Designing a Minibinder for an Archease Domain-Containing Protein

A tyrosine, with its broad ring and hydrogen-bonding hydroxyl, is the most distinctive residue of the site studied here. It lies on a helix of an archease domain-containing protein from Nitrososphaerota, in a surface that also includes glutamates and nonpolar side chains. All structures and binding outcomes described here were computed, and none was measured in an assay.

The target sequence: MRLSYRILDHATDAIVEVRAGSLDEAFTAAGRAVAEITLDTGSVKEIEEREITASGEDLHYLLFNWLEEVIYQIITGGFAISRISAKISGDKRTVRASTFGEPIDLERHGFHVEIKAPTFHEMEIDESDGVRLRFLLDL

The starting binder, 73 residues long: MSEEERKLVKEYEQAAKNFAESLEEAEKQFEEDMKKSSDKKKAFEEFKRQVRRAEVDFVGSLLMILLKLMKIQ

A model of the two together, with the target as the first chain:
């Protein structure tokens, strides 16, 4: 599993790229990117477990809706995530995930950037040789 | 209150105004969709999505403001 991300010039977007052996691992890594871009996950304690469920008519919508739910849990839910365990349904229309972490503590976790939303712009999902994802986050 | 603190209060006021405007826009769009849409459930789901995005924008702004306040000693 490989995950990379970077903030583009003028801090308008972040680009995320994932290569994994499965959709489960790929969605897990995509959610982890959101958490790591938002705050310092290295100091997050796994003292609370929460859940996320998302659905979509195809993989592009599923990924988009998954990322929206992760952003919502962190920002509006006030939840700093250390670990994610995502499972994609057999029909690839549902993701169910456990997230492990604690309430955001700005002194310990900081706050790097505000992610406002994912986009469909330049979103790529390729399952021909493992799973490869590429997507943009609006900052 | 310091100048730095005054700037952060103005940032809060702008964030609150943006949030209120986003909600008004979402409500207006929802009313239009309910009049025209044959699928009222879809109209409501889109309204909820717009509200949730407005919430993320607002709370994200508050977190950034709070972080800046913590750096002022």
């Amino acid at each position: 599993m490989r995950l990379s991300y970077r903030i583009l010039d003028h801090a308008t977007d972040a680009i995320v790229e994932v290569r994994a052996g499965s959709l489960d691992e790929a969605f897990t890594a995509a959610g982890r990117a959101v958490a790591e871009i938002t705050l310092d996950t290295g100091s997050v304690k796994e003292i609370e477990e929460r859940e996320i469920t998302a659905s979509g008519e195809d993989l592009h919508y599923l990924l988009f809706n998954w990322l929206e739910e992760v952003i919502y849990q962190i920002i509006t839910g006030g939840f700093a995530i250390s670990r994610i365990s995502a499972k994609i349904s057999g029909d690839k229309r549902t993701v169910r995930a456990s997230t492990f972490g604690e309430p955001i503590d700005l002194e310990r976790h900081g706050f790097h950037v505000e992610i406002k939303a994912p986009t469909f712009h330049e979103m790529e999902i390729d399952e021909s040789d493992g799973v490869r994802l590429r997507f943009l986050l609006d900052l | 209150m310091s100048e730095e603190e005054r700037k952060l209060v103005k940032e809060y006021e702008q964030a609150a105004k943006n949030f209120a405007e986003s909600l008004e826009e979402a409500e207006k769009q929802f009313e239009e969709d309910m009049k025209k849409s044959s699928d009222k459930k879809k109209a409501f789901e889109e309204f909820k999505r717009q509200v949730r995005r407005a919430e993320v924008d607002f709370v994200g702004s508050l977190l950034m403001i709070l972080l800046k306040l913590m750096k002022i000693q």

In the starting model, the binder met the target with its second helix. At one end, binder Arg49 and Arg53 formed salt bridges with target Glu68, and binder Arg52 with target Glu69. In the middle, binder Arg52, Glu55 and Val56 surrounded target Tyr72. At the other end, binder leucines and methionines rested against target Leu106 and Phe111. Each candidate was made from the best design so far, called the parent sequence, and compared with it. All mutations were in the binder's second helix.

1. With R53Y, V56N and M70K together, the predicted interface became stronger. Binder Tyr53 replaced the arginine's salt bridge to target Glu68 with a hydrogen bond and packing, and kept the contact with target Ala117. Binder Asn56 gave up the valine's contact with target Ile71 but stayed against Tyr72 and Ile75, and it added hydrogen bonds to target Thr76, which binder Val59 now also touched. Binder Lys70 lost the methionine's contact with target Leu106 and formed a salt bridge with Glu107. Each new side chain had found a polar partner, although their separate contributions could not be distinguished. This candidate became the parent sequence.

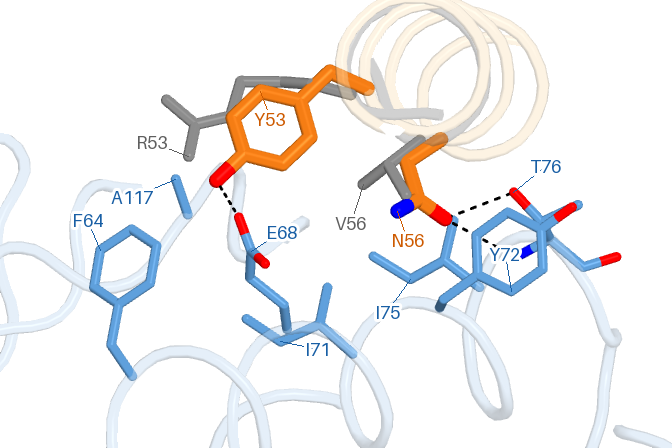
V56N and R53Y near target Glu68, Tyr72, Ile75, Thr76 and Ala117, with old side chains in gray, new ones in orange and target residues in blue. Here and below, any dashes link polar atoms that lie close in one sampled model; the discussion ignores those that don't recur across predictions.

2. E55Q left modelled binding about where it was. Binder Glu55 had both packed against target Tyr72 and hydrogen-bonded to it, and Gln55 kept the hydrogen bond. Glutamine has the reach of glutamate without the charge, which suggested that the charge mattered little here. The parent sequence was retained.

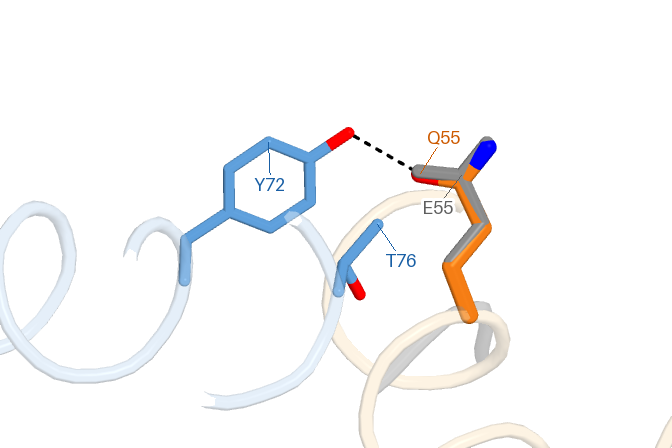
E55Q beside target Tyr72 and Thr76.

3. Next came E55T, which was predicted to hurt binding. Binder Thr55 lost the glutamate's contacts with target Tyr72 and only grazed Thr76. Nearby, target Glu68 lost its salt bridge to binder Arg49 and its contacts with binder Tyr53. Threonine can form hydrogen bonds, but it was probably too short to reach the tyrosine. The mutation was dropped.

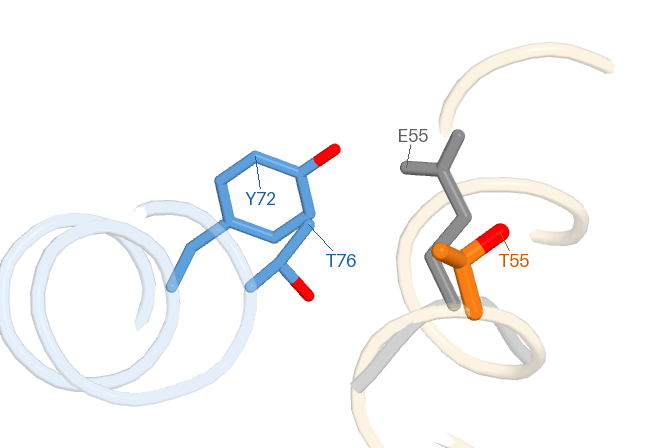
E55T with target Tyr72 and Thr76.

4. For the candidate carrying R52N, L66V and K70R, computed affinity fell far below that of the parent sequence. The complex could not be modelled with confidence, so the new contacts were unknown. In the parent, binder Arg52 had paired with target Glu69 and lain against Tyr72, while binder Leu66 touched target Leu106 and binder Lys70 paired with target Glu107. Shortening residues 52 and 66 may have weakened both ends of the interface, but no single mutation could be blamed. None was kept.

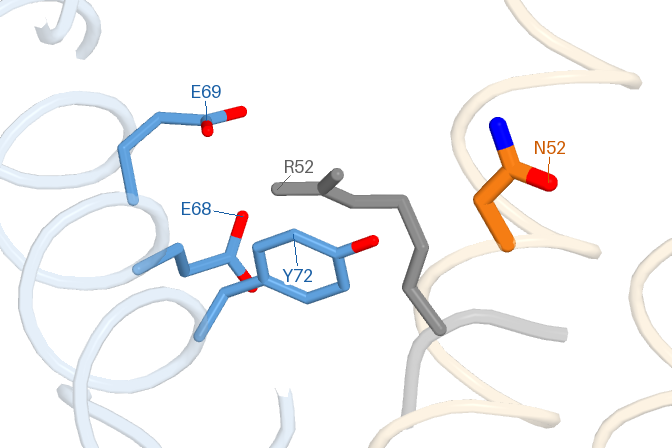
R52N near target Glu68, Glu69 and Tyr72.

5. Under E55P, the modelled interface became much weaker. Binder Pro55 no longer engaged target Tyr72 and made only marginal contact with Thr76. Binder Tyr53 moved its hydrogen bond from target Glu68 to Glu69 and left Ala117 for Tyr72, and the backbone of binder Asn56 lost its hydrogen bond to target Thr76. Proline lacks the amide hydrogen that a helix relies on, so local distortion may have compounded the loss of the glutamate. The parent sequence stood.

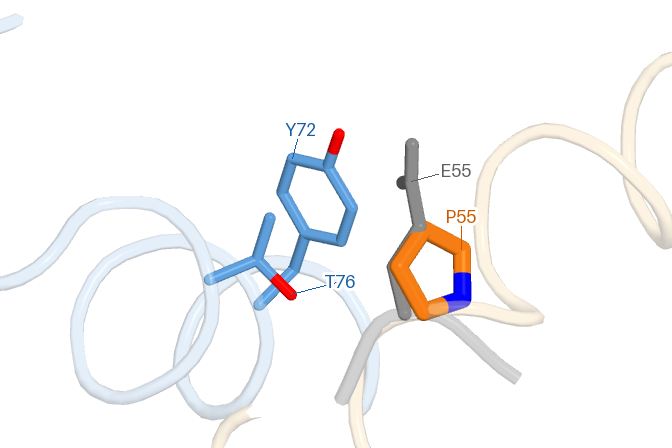
E55P alongside target Tyr72 and Thr76.

6. The predicted effect of N56Y was to weaken binding greatly. Binder Tyr56 reached widely, touching target Ile71, Tyr72, Ile75, Glu114, Ile115 and Lys116 and hydrogen-bonding to the backbone of Ile115. However, the asparagine's hydrogen bonds to target Thr76 disappeared, as did the bonds from binder Arg49 and Tyr53 to target Glu68. The bulky ring may have displaced the helix, and a broader set of contacts at one position did not make a better interface. Asn56 stayed in the binder.

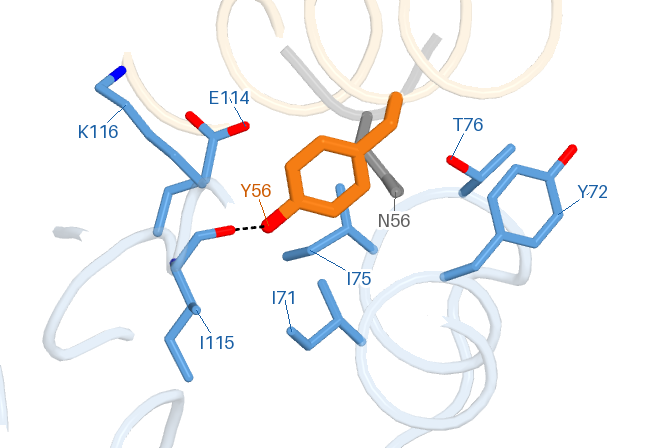
N56Y among target Ile71, Tyr72, Ile75, Thr76, Glu114, Ile115 and Lys116.

7. The following candidate combined R52K, Y53W and D57P, and it was predicted to bind much less well. Binder Lys52 preserved the arginine's salt bridge with target Glu69 and its packing on Tyr72. Binder Trp53 lay against target Glu68, Glu69 and Tyr72, without the former hydrogen bond to Glu68 or contact with Ala117. Binder Pro57 removed a negative charge close to target Glu114, but put a helix-breaking residue in the middle of the binding helix. The proline and tryptophan were plausible causes, though neither was tested alone. All three mutations were discarded.

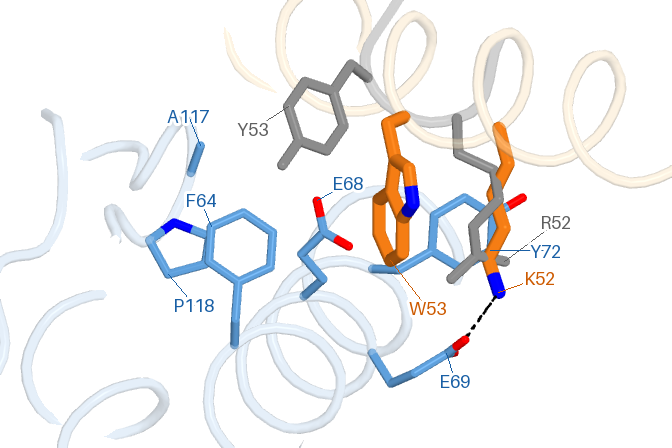
Y53W and R52K near target Glu68, Glu69, Tyr72 and Ala117.

8. With R52L, D57N and K70R, expected affinity dropped sharply, and no reliable binding position emerged. Leucine could not reproduce the salt bridge from binder Arg52 to target Glu69. In principle, asparagine at binder position 57 would ease the repulsion with target Glu114, and arginine at position 70 could still pair with target Glu107. Any such benefit did not rescue the combination, and the parent sequence was kept.

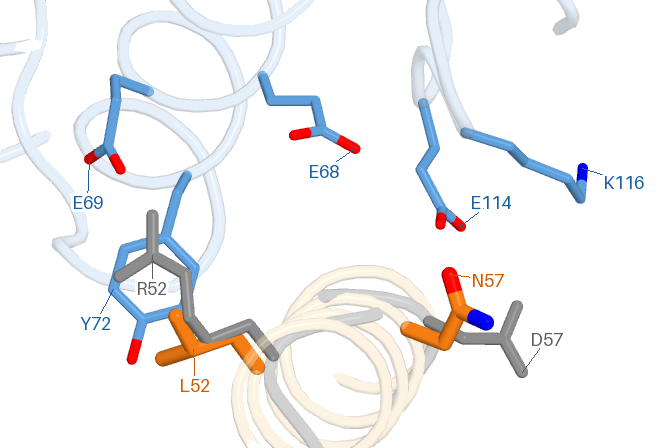
R52L and D57N, laid onto the parent's pose, with target Glu68, Glu69, Tyr72, Glu114 and Lys116.

9. R52F alone made the computed interface far weaker. Binder Phe52 packed against target Tyr72 and Glu68, but the salt bridge with Glu69 was gone. Binder Asn56 also lost its contact with target Tyr72 and its hydrogen bond to the backbone of Thr76. This candidate isolated position 52 and suggested that packing was not enough there: arginine offered both a long stem for the tyrosine and a positive tip for the glutamate. It remained in the binder.

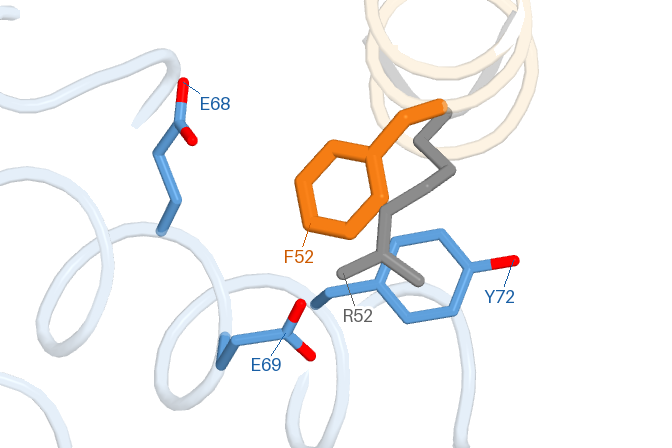
R52F facing target Glu68, Glu69 and Tyr72.

10. What E55N did to predicted binding was weaken it severely. Binder Asn55 only brushed target Tyr72 and Thr76, and the hydrogen bond to Tyr72 was lost. Asparagine carries the same amide as the tolerated glutamine on a chain one carbon shorter, which pointed to reach as the requirement. The contacts did not explain why it fared worse than threonine. The mutation was not kept.

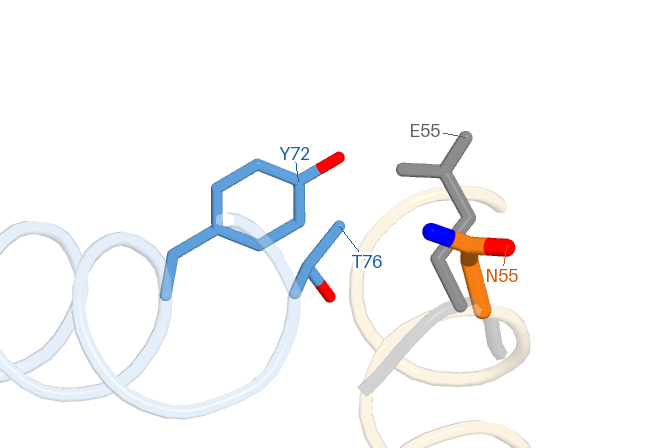
E55N next to target Tyr72 and Thr76.

11. Then came E55K, which hurt binding in the model. Binder Lys55 packed against target Thr76 instead of engaging Tyr72, and binder Tyr53 lost its contacts with target Glu68 and Ala117. Lysine had ample length, but unlike glutamate and glutamine it cannot accept a hydrogen bond at its tip. The position therefore seemed to call for an acceptor as well as reach. The parent sequence was unchanged.

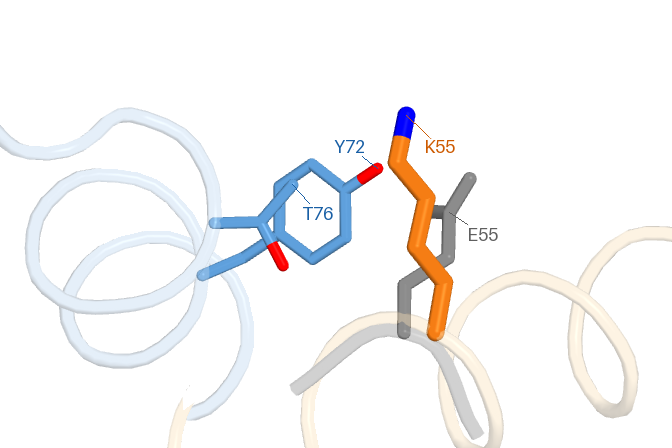
E55K in the vicinity of target Tyr72 and Thr76.

12. With K70R alone, predicted affinity roughly matched that of the parent sequence. Binder Arg70 packed against target Glu107 and formed a salt bridge with it, just as the lysine had. Either long, positive side chain appeared to serve, making K70R an unlikely main cause of the losses in candidates 4 and 8. Lysine was retained.

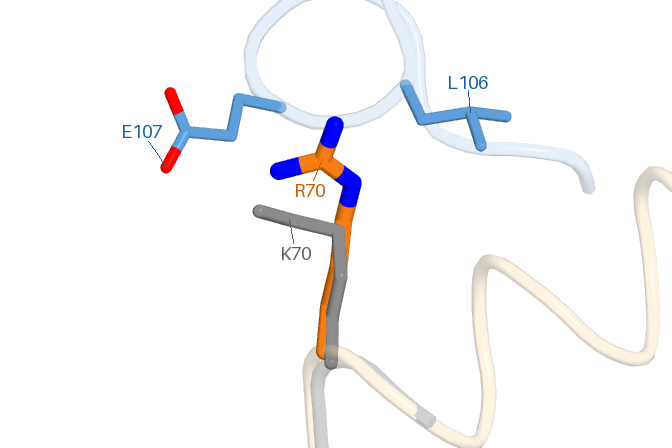
K70R beside target Leu106 and Glu107.

13. Under R49K, R52M and L66F, the predicted interface became much weaker, and the binder could not be placed with confidence. In the parent sequence, these binder positions had met target Glu68, Glu69 with Tyr72, and Leu106, respectively. Lysine conserved the charge at 49, methionine removed it at 52, and phenylalanine added bulk at 66. The result was consistent with a need for positive charge at 52, although the other mutations may have contributed. The candidate was set aside.

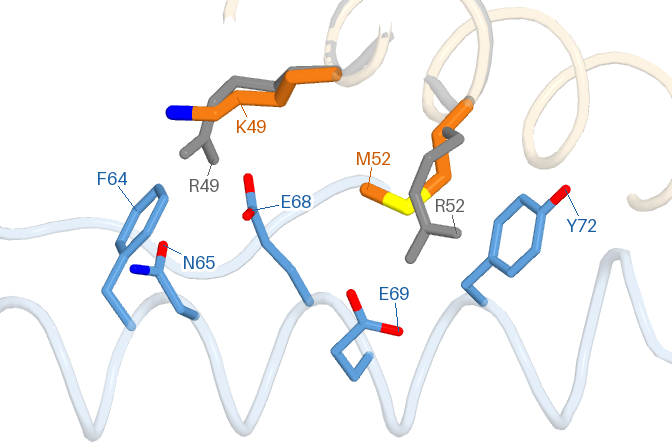
R52M and R49K, superimposed on the parent's pose, with target Asn65, Glu68, Glu69 and Tyr72.

14. L63M strengthened computed binding. Binder Leu63 had packed against target Phe111, whereas Met63 touched both Phe111 and Leu106. Binder Glu55 also gained a contact with target Thr76. Methionine is longer and more flexible than leucine, which probably let it cover more of this nonpolar patch. This candidate became the new parent sequence.

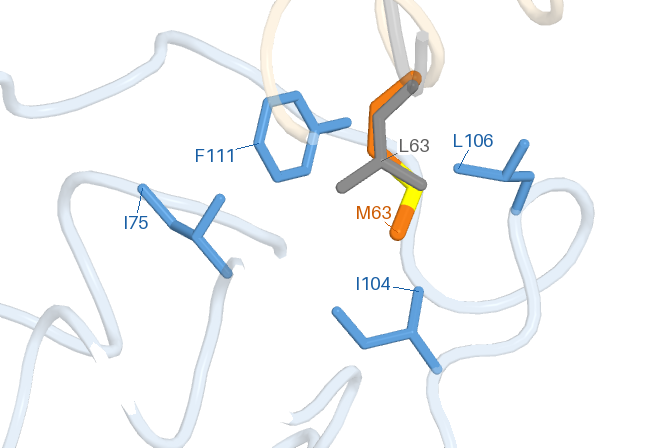
L63M among target Ile75, Ile104, Leu106 and Phe111.

15. The next mutation, G60A, was predicted to help binding. Binder Gly60 had scarcely reached the target, but the methyl group of Ala60 packed against target Phe111 and Glu114. Binder Met63 gained contact with target Ile104, binder Arg49 packed against target Glu68, and the backbone of binder Asp57 hydrogen-bonded to target Glu114, while binder Glu55 lost its contact with target Thr76. Alanine probably filled a small gap, and it may also have steadied the helix, since it favors helical structure more than glycine does. The mutation was carried into the parent sequence.

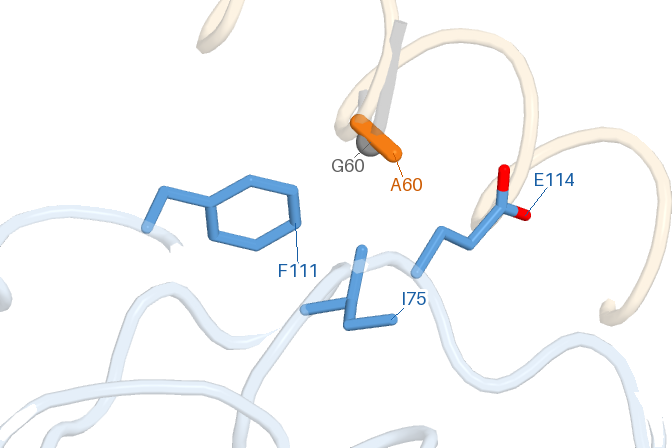
G60A near target Ile75, Phe111 and Glu114.

16. When E55Q was made in this updated parent, expected affinity again stayed about the same. Binder Gln55 kept the hydrogen bond to target Tyr72 and packed against Thr76 in place of the tyrosine. The two side chains thus appeared interchangeable in both backgrounds, and the glutamate was left in place.

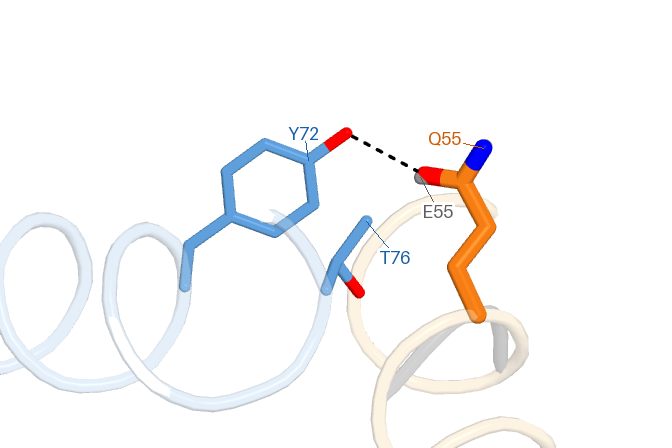
E55Q in the updated parent, with target Tyr72 and Thr76.

17. With R52Y, E55Q and N56H together, the modelled interface became far weaker. Binder Tyr52 still packed against target Tyr72 but had no salt bridge to Glu69, while binder Gln55 kept its hydrogen bond to Tyr72. Binder His56 lost the asparagine's contact with target Tyr72 and its side-chain hydrogen bond to Thr76, bonding instead to the backbone of target Ile115. Binder Ala60 also parted from target Phe111. Because E55Q alone had been neutral, the rings at 52 and 56 were the likelier causes, echoing candidates 9 and 6. The parent sequence was retained.

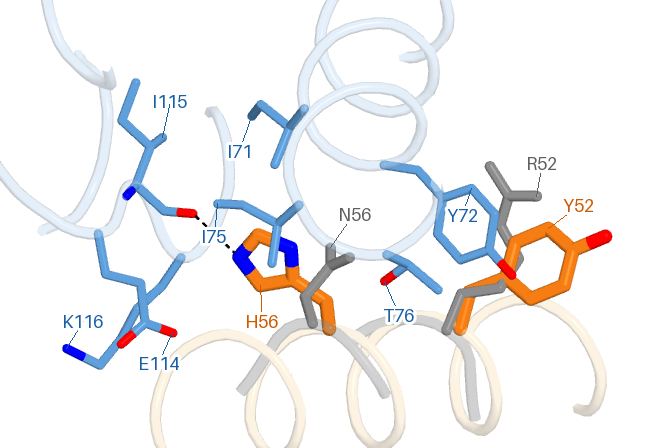
N56H and R52Y with target Tyr72, Ile75, Thr76 and Ile115.

The best design overall was candidate 15, which carried R53Y, V56N, G60A, L63M and M70K. It was predicted to bind far better than the starting design, and its interface was modelled with confidence.

The final sequence: MSEEERKLVKEYEQAAKNFAESLEEAEKQFEEDMKKSSDKKKAFEEFKRQVRYAENDFVASLMMILLKLKKIQ

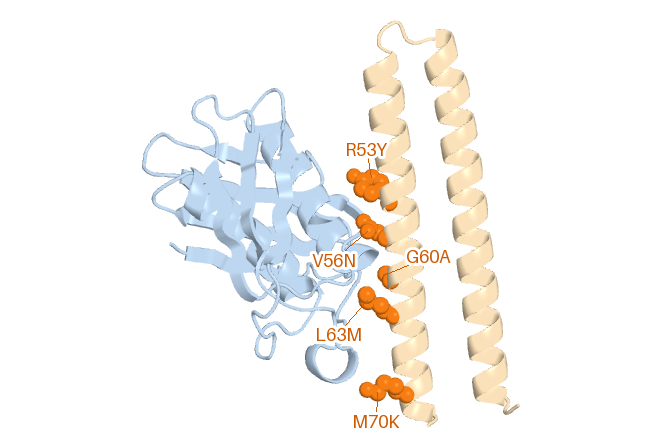
The whole final complex, with the target in pale blue, the binder in pale orange and the side chains that differ from the start as orange spheres.

For this target, the predictions favored an unbroken helix with a polar end, a nonpolar stretch and a positive charge beyond it. At the polar end, they favored arginine at binder position 52, spanning target Glu69 and Tyr72, and glutamate or glutamine at 55 to hydrogen-bond with Tyr72. The best design also set binder Arg49 and Tyr53 against target Glu68, and the compact, polar binder Asn56 against target Thr76. Tyr53 and Asn56 had arrived with Lys70, so their individual gains remained uncertain.

In the nonpolar stretch, the predictions favored alanine at binder position 60 and methionine at 63. Together with binder Val59, Met64, Leu66 and Leu67, these covered target Ile75, Ile104, Leu106 and Phe111. At binder position 70, lysine and arginine suited target Glu107 about equally. The predictions disfavored uncharged residues at binder position 52, short side chains or lysine at 55, large rings at 56, and proline within the binding helix. Binder Asp57 still lay near the like-charged target Glu114, but it was never mutated alone, so the value of removing that charge remained unknown.